User: The binder covers a mostly helical surface, edged by loops, on a carboxymuconolactone decarboxylase-like domain-containing protein from Bacilli.

Target: MSARFNLMKENAEVYATLGKLDTLGRESSIPKDLQELIKIYASSLNHCAFCIDMHTKEALENGETVQRVMGVNAWREAPFYTDKERVVLELVEEVTFIHQHGVSDAVYSELEKHYGEKEIGELYLLITTINAYNRLGVMSRLQPKVDK

Starting minibinder: GDEEEKRLVKKFKEVAKEDEGELGYAKGANNALSYVRSQNLSKEEKVELVRRLRRRIEKELRKYFKDDPDFLKGLLTYLKVMFDHEIELIRRAK

The predicted pose of the binder on its target:
């Protein structure tokens, strides 16, 4: 079944503007492996199958382990993440579900122990940009190809 | 090198043939621009590399999508914005 709409075809400049945000995130100071965990976790929370497929494959291609990829959905129970990574994964959850409680003082205080203001802005960019792509994927019903 | 540039350009042909969707083209663009960033080149050499890669990529896509001008227009607009933005970032870099 084809996607409901194609943003690149009908609204190319909108799609390209999202691409510019994505480029800025990829070129941030945030480590590449943490960037991929952010994208996988946010995509899982938003149930974007296309985004999960794409970012899981990218992470594995770049040397990430199946253990860390699959464990991210249960990160609180898993010993596979550093303290810096764990605070970011909690931030991804709170920002993705921003309507529930905003971003708690506890999470923000812990974030400040590991990151300066410039890095926090880069995390904001990574999280919001992947959430925008998740919404595009789900709203348009974009489907991943079934691997052979 | 020239072999890596050919591989980057070929990726777009593969995306088109496999119908990998708009995110496939985004991945291709990111790979090409990341390659430029990784090169030990002067700013002007990087700008020229961006322009050369864009020309080669667009040449392949125009051949493949000659019968789908609306999609081709969107794709070329997307690539223009992304590659022009990279030139902007290169020129601002210290």
């Amino acid at each position: 079944m084809s996607a409901r709409f194609n943003l690149m075809k009908e609204n190319a400049e909108v799609y390209a503007t999202l691409g510019k945000l994505d480029t800025l995130g990829r070129e941030s100071s945030i480590p590449k492996d943490l960037q991929e965990l952010i994208k996988i976790y946010a995509s899982s929370l938003n149930h974007c199958a296309f985004c999960i497929d794409m970012h899981t494959k990218e992470a594995l291609e770049n040397g990430e382990t199946v253990q860390r990829v699959m464990g991210v959905n249960a990160w609180r129970e898993a010993p596979f993440y550093t303290d810096k990574e764990r605070v970011v994964l909690e931030l991804v959850e709170e920002v993705t579900f921003i309507h529930q409680h905003g971003v708690s003082d506890a999470v923000y205080s812990e974030l400040e122990k590991h990151y300066g203001e410039k890095e926090i802005g880069e995390l904001y960019l990574l999280i919001t940009t992947i959430n925008a792509y998740n919404r595009l994927g789900v709203m348009s019903r974009l489907q991943p190809k079934v691997d052979k | 090198g020239d072999e890596e540039e050919k591989r980057l350009v070929k990726k777009f042909k593969e995306v088109a043939k496999e119908d990998e969707g708009e995110l496939g083209y985004a991945k291709g663009a990111n790979n090409a621009l990341s390659y430029v960033r990784s090169q030990n080149l002067s700013k002007e050499e990087k700008v020229e590399l961006v322009r050369r890669l864009r020309r080669r990529i667009e040449k392949e896509l125009r051949k493949y999508f000659k019968d789908d001008p609306d999609f081709l227009k969107g794709l070329l607009t997307y690539l223009k914005v992304m590659f022009d933005h990279e030139i902007e970032l290169i020129r601002r870099a210290k």

How do they meet?

Model: All structures and binding outcomes here are computed predictions, not measurements. Binder helix 2 reaches the target's hydrophobic Phe50, Met54, Tyr133 and Leu142, while binder helix 4 lies along the target from Met8 to Leu24.

User: What impact does Glu20→Asp + Gly74→Phe + Thr77→Tyr have on binding strength?

Model: Predicted binding strength decreases, so the start remains the incumbent, the best design so far. Binder Gly74 and Thr77 originally face target Ala12, and Glu20 grazes target Phe50 and Lys145. Two aromatic rings may crowd the helix against Ala12, but the variant has no reliable modelled placement to confirm that.

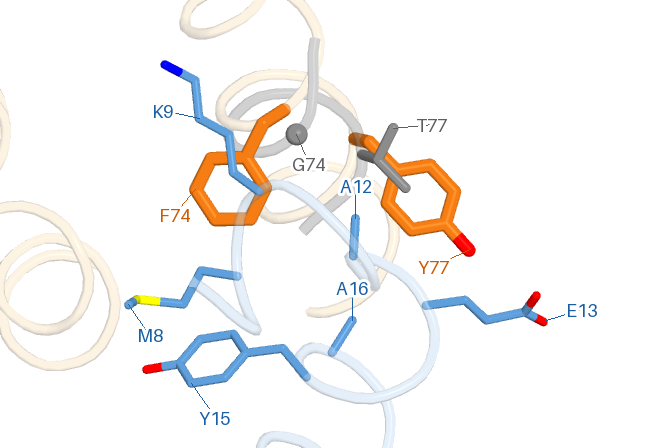
Gly74→Phe + Thr77→Tyr near target Met8, Ala12 and Ala16, with old side chains gray, new ones orange and target residues blue. In every panel, a dashed line is a polar contact in that particular model; the text counts only contacts that most of the models share.

User: Does Gly21→Asn reduce affinity?

Model: No, predicted affinity seems steady, and the incumbent stays. Glycine in this binder loop makes no lasting contact. Asparagine rests against target Phe50, apparently too little to matter alone.

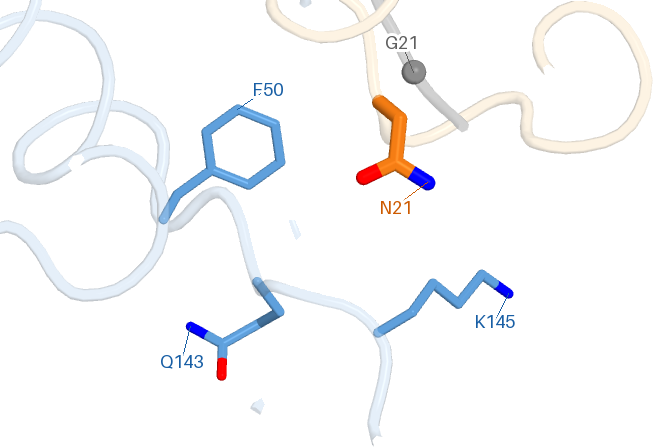
Gly21→Asn with target Phe50, Gln143 and Lys145.

User: Is Leu23→Lys + Asn30→Asp an improvement over the incumbent?

Model: No, it is predicted to be on par and is not kept. Binder Leu23 nestles among target Phe50, Met54, Tyr133 and Leu142, whereas lysine retains only Met54. Binder Asp30 turns a contact with target Arg26 into a salt bridge, but sits near the like-charged target Glu27. Gains and losses may cancel.

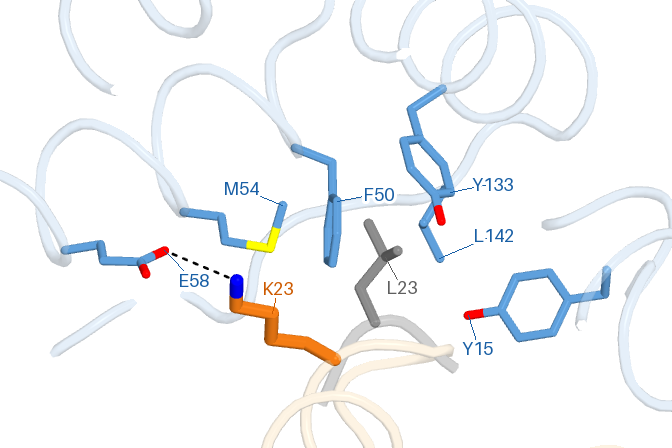
Leu23→Lys with target Phe50, Met54, Tyr133 and Leu142.

User: How does Gly21→Asn + Gly24→Tyr + Phe71→Met affect binding strength?

Model: Predicted binding strength increases greatly, making this the incumbent. Binder Asn21 and Tyr24 both meet target Phe50, where the glycines offered nothing steady, and Asn21 also reaches target Leu142. Binder Met71 keeps phenylalanine's contacts with target Met8 and Lys9. Salt bridges also appear from binder Glu20 and Lys27 to target Lys145 and Glu58, respectively. Since Asn21 alone is neutral, the new aromatic ring is a plausible contributor, though it is not isolated.

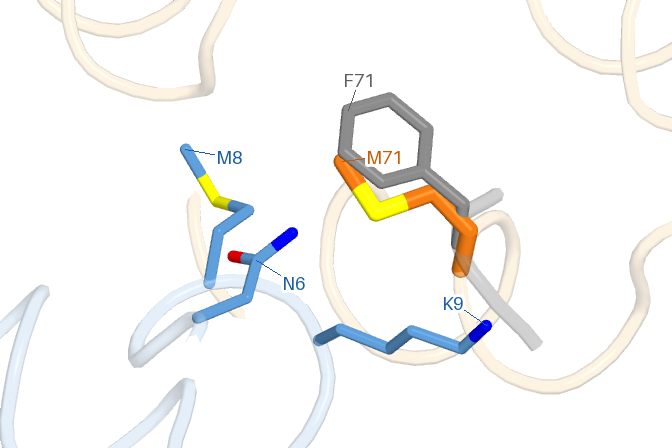
Phe71→Met with target Asn6, Met8 and Lys9.

User: Does Lys27→Arg + Gly28→Gln + His85→Val weaken binding?

Model: Yes, predicted affinity drops sharply, and the incumbent holds. Beforehand, binder Lys27 pairs with target Glu58, Gly28 has no stable contact, and His85 lies against target Lys20, Thr23 and Leu24. The variant cannot be placed with confidence, so contacts do not reveal which change is responsible.

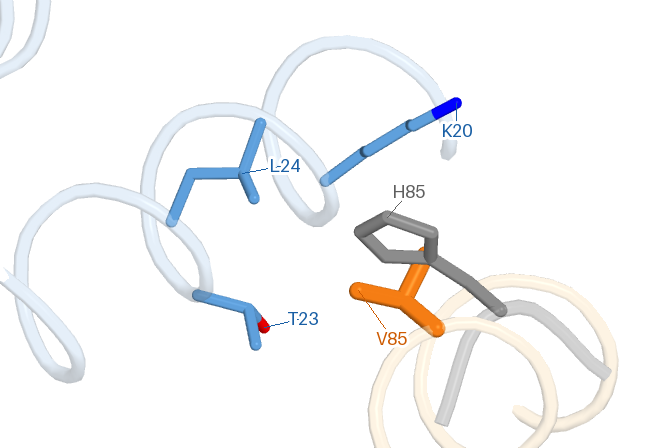
His85→Val with target Lys20, Thr23 and Leu24.

User: Does Val15→Ile + Leu23→Met + Met82→Lys improve on the incumbent?

Model: Yes, it is a predicted improvement, and all three carry forward. Binder Met23 keeps target Phe50 and Leu142 and trades Tyr15 for Tyr133 and Leu136, perhaps because its flexible chain reaches farther. Binder Lys82 replaces methionine's packing on target Gly19 and Lys20 with a salt bridge to Asp22 and hydrogen bonds to Thr23 and the Gly19 backbone. Binder position 15 stays off the interface. Either new set of contacts could explain the gain.

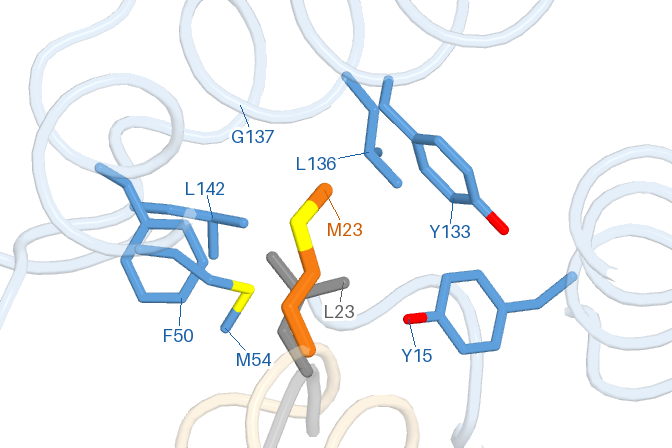
Leu23→Met with target Tyr15, Phe50, Tyr133, Leu136 and Leu142.

User: What does Tyr24→Trp do to binding strength?

Model: Computed binding strength decreases, so tyrosine stays. Both rings cover target Phe50 and Met54, but tyrosine also touches target Lys145 and hydrogen-bonds to its backbone. Tryptophan loses both links, suggesting that aromatic bulk alone is not enough.

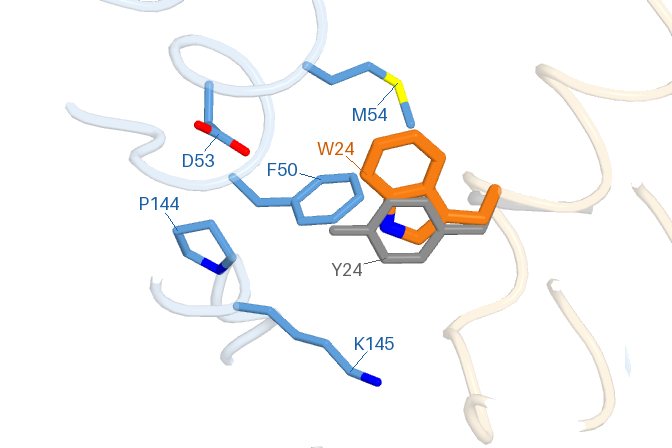
Tyr24→Trp with target Phe50, Met54 and Lys145.

User: Does Tyr24→Val + Lys27→Glu + Asp70→Leu lower affinity?

Model: Yes, modelled affinity seems to fall, and the design is dropped. Of tyrosine's target partners, binder Val24 retains only Phe50. Binder Glu27 still touches target Met54 but brings negative charge near target Glu58. Binder Leu70 meets target Lys9, as aspartate does. Lost coverage and charge repulsion are both plausible costs.

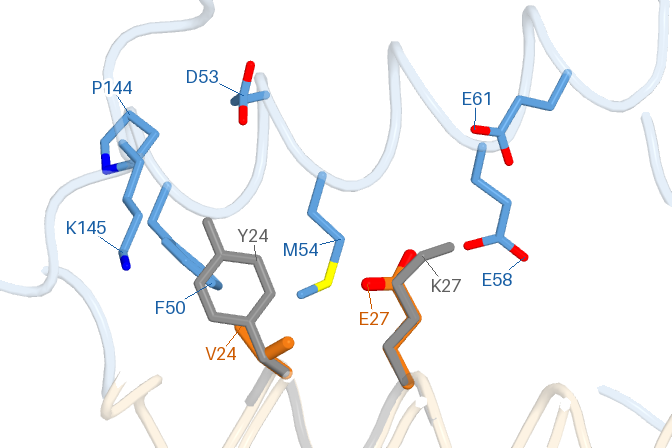
Tyr24→Val + Lys27→Glu with target Phe50, Met54, Glu58 and Lys145.

User: Is Glu22→Lys better than the incumbent?

Model: No, it is a predicted step backward. Binder Glu22 fits against target Asn6, Met8 and Tyr15 and hydrogen-bonds to the Leu7 backbone. Lysine only brushes Met8, and the salt bridge from binder Lys82 to target Asp22 also disappears. A carboxylate can accept a hydrogen bond from a backbone amide and lysine cannot, which may be why glutamate suits this spot.

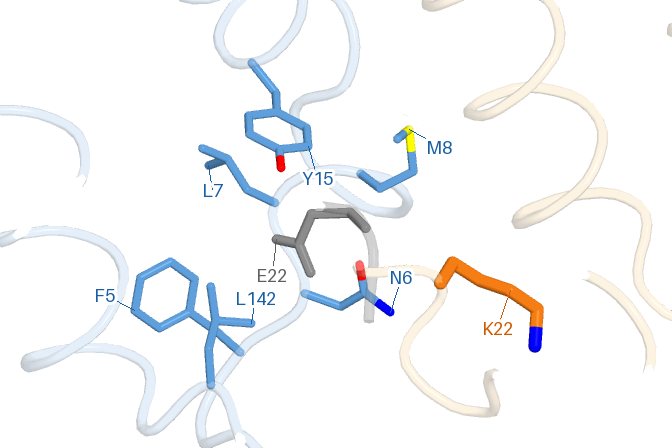
Glu22→Lys with target Asn6, Leu7, Met8 and Tyr15.

User: What is the impact of Asn21→Ile + Asp70→Gln + Leu89→Phe?

Model: Binding is predicted to weaken, so the incumbent stands. Binder Ile21 keeps target Phe50 and Leu142, and Gln70 adds hydrogen bonds to target Glu10 and the Lys9 backbone. Binder positions 85 and 89, however, shift from target Leu24 to Glu27, and binder Val81 loses target Lys20. That lost hydrophobic packing may outweigh the new bonds.

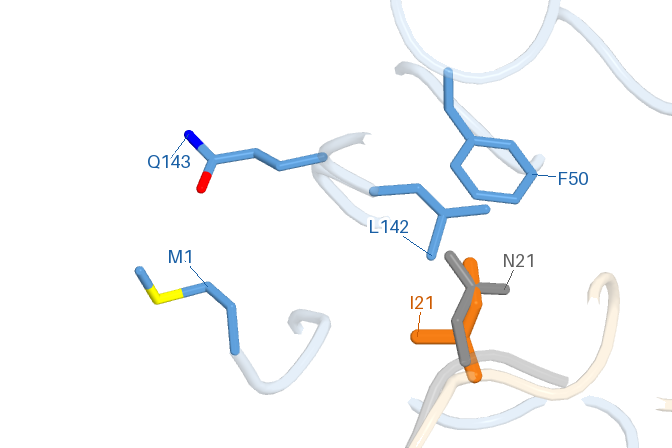
Asn21→Ile with target Phe50, Leu142 and Gln143.

User: Does Met23→Ile + Val81→Ala reduce affinity?

Model: Yes, predicted affinity falls steeply, and neither change is kept. Binder Ile23, shorter and branched, exchanges target Tyr133 and Leu136 for Tyr15 and Met54. Binder Val81 sits against target Ala16 and Lys20, while alanine hardly reaches Ala16. Both helices may fit less snugly, but the two effects cannot be separated.

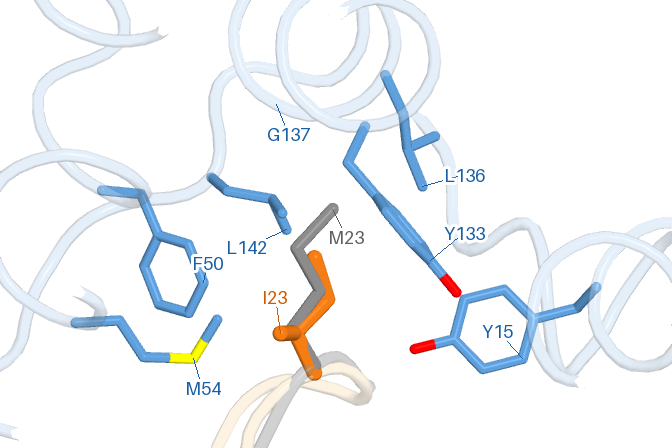
Met23→Ile with target Tyr15, Phe50, Met54, Tyr133 and Leu136.

User: Is Ser34→Asp an improvement?

Model: Yes, predicted binding improves, and this becomes the incumbent. Serine here on binder helix 2 has no persistent partner, whereas aspartate forms a salt bridge with target Arg26. That attraction apparently outweighs the nearby negative charge of target Glu58.

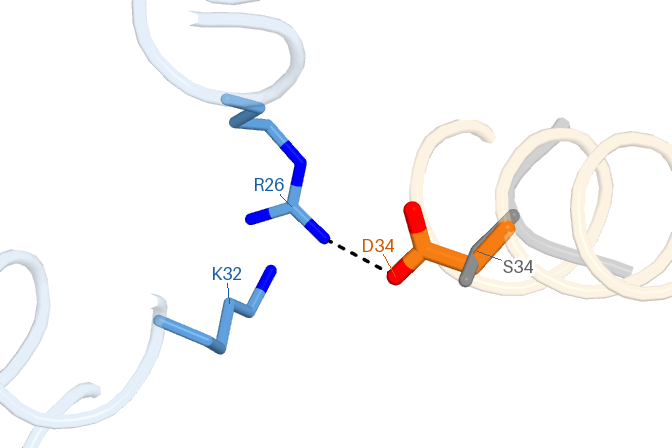
Ser34→Asp with target Arg26 and Lys32.

User: How does Lys82→Ala + His85→Met affect binding strength?

Model: Computed binding strength decreases greatly, leaving the incumbent in place. Binder Ala82 gives up lysine's salt bridge to target Asp22 and its hydrogen bonds to Gly19 and Thr23. Binder Met85 preserves histidine's contacts with target Lys20, Thr23 and Leu24, so losing lysine is the likelier cause.

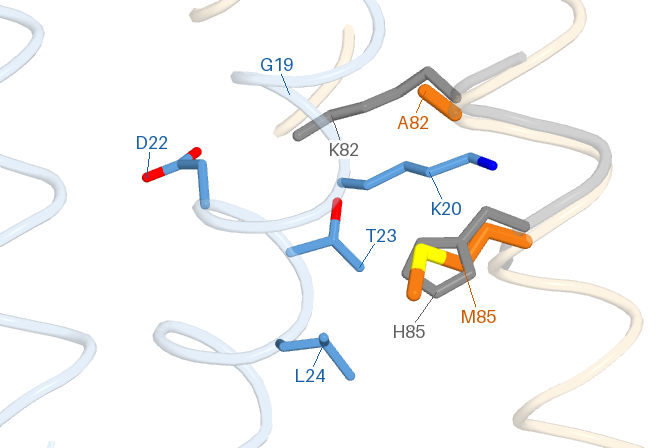
Lys82→Ala + His85→Met with target Gly19, Lys20, Asp22, Thr23 and Leu24.

User: Does Ala26→Pro + Arg37→Gln + Leu89→Arg weaken binding?

Model: Yes, expected affinity is far lower, and the design is set aside. Binder Gln37 loses arginine's salt bridge to target Glu27. Binder Arg89 forms one instead, but abandons leucine's contact with target Leu24. Binder Pro26 meets target Tyr15 more fully than alanine, yet proline lacks a backbone amide hydrogen and may distort helix 2. Any of these could contribute.

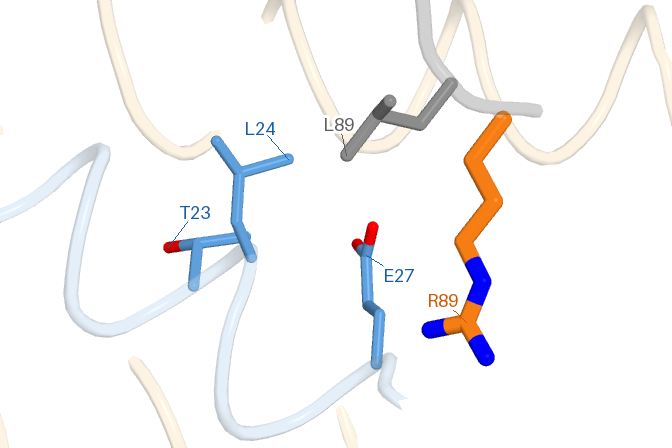
Leu89→Arg with target Thr23, Leu24 and Glu27.

User: Does Ala26→Met + Asn30→Phe + Glu86→Gly improve on the incumbent?

Model: No, it is a large predicted step backward. Binder Met26 reaches target Tyr133, and Gly86 removes a like charge near target Glu27. But binder Phe30, while still touching target Arg26, loses asparagine's hydrogen bond to target Asp22. The salt bridges from binder Asp34 and Lys82 vanish too. The ring may disturb this polar cluster, and glycine may loosen helix 4.

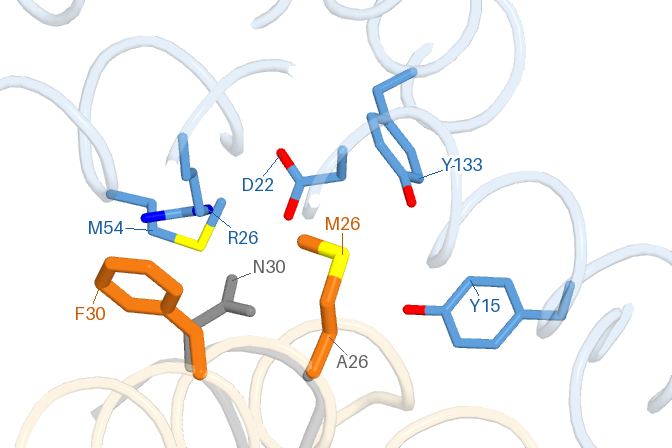
Ala26→Met + Asn30→Phe with target Tyr15, Asp22, Arg26 and Tyr133.

User: What does Glu20→Asn + His85→Val do to binding strength?

Model: Predicted binding strength increases, and both changes are kept. Binder Asn20 only skims target Asn6, where glutamate has no steady contact by this stage. Binder Val85 retains target Lys20 and Thr23 but loses Leu24. The direct contacts explain little, though binder Glu22 gains a hydrogen bond to the target Met8 backbone. Val85 also appears in an earlier, much weaker design, so it is evidently tolerable in the right company.

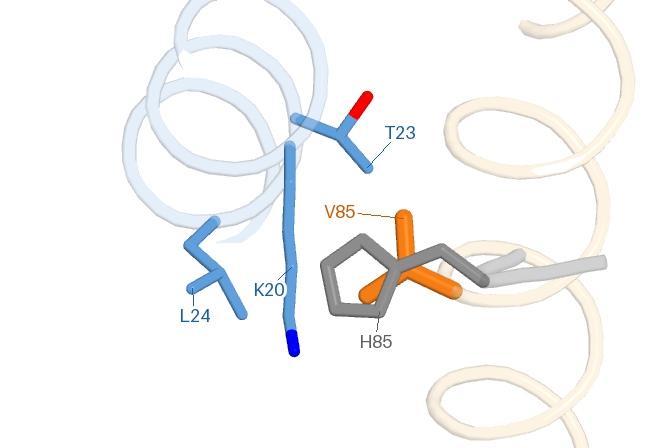
His85→Val with target Lys20, Thr23 and Leu24.

User: Which design comes out best overall?

Model: This one, with a confidently modelled interface and far better predicted binding than the start. It carries Val15→Ile + Glu20→Asn + Gly21→Asn + Leu23→Met + Gly24→Tyr + Ser34→Asp + Phe71→Met + Met82→Lys + His85→Val.

Final binder: GDEEEKRLVKKFKEIAKEDNNEMYYAKGANNALDYVRSQNLSKEEKVELVRRLRRRIEKELRKYFKDDPDMLKGLLTYLKVKFDVEIELIRRAK

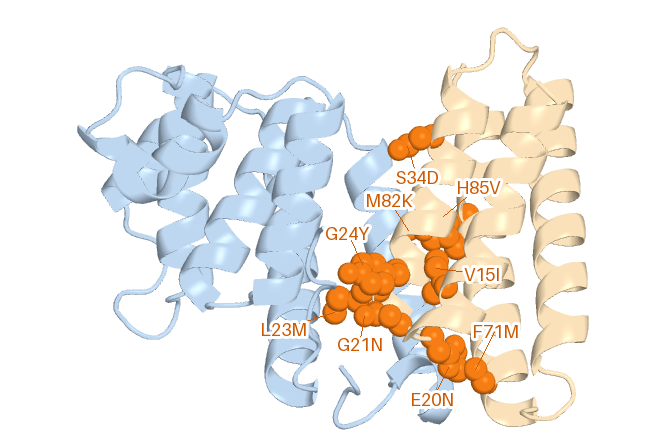
The whole final complex, with the target pale blue, the binder pale orange and side chains that differ from the start as orange spheres.

User: What does this target want from a binder?

Model: The predictions favor covering the hydrophobic patch around target Phe50, with flexible methionine at binder position 23 and tyrosine at 24, which also bonds to the target Lys145 backbone. They favor glutamate at binder 22 against the backbone of target Leu7 and Met8.

On the polar stretch, they favor complementary side chains: binder Asn30 and Lys82 for target Asp22, binder Asp34 for target Arg26, and binder Arg37 for target Glu27. Along binder helix 4, the preferred design keeps Met71 and Tyr78 on target Met8, with modest hydrophobic residues at 81, 85 and 89.

They disfavor lysine at binder 22 and tryptophan at 24. Less certainly, since the changes come in groups, they argue against large rings at binder 30, 74 and 77, proline at 26, negative charge at 27, and alanine at 81 or 82.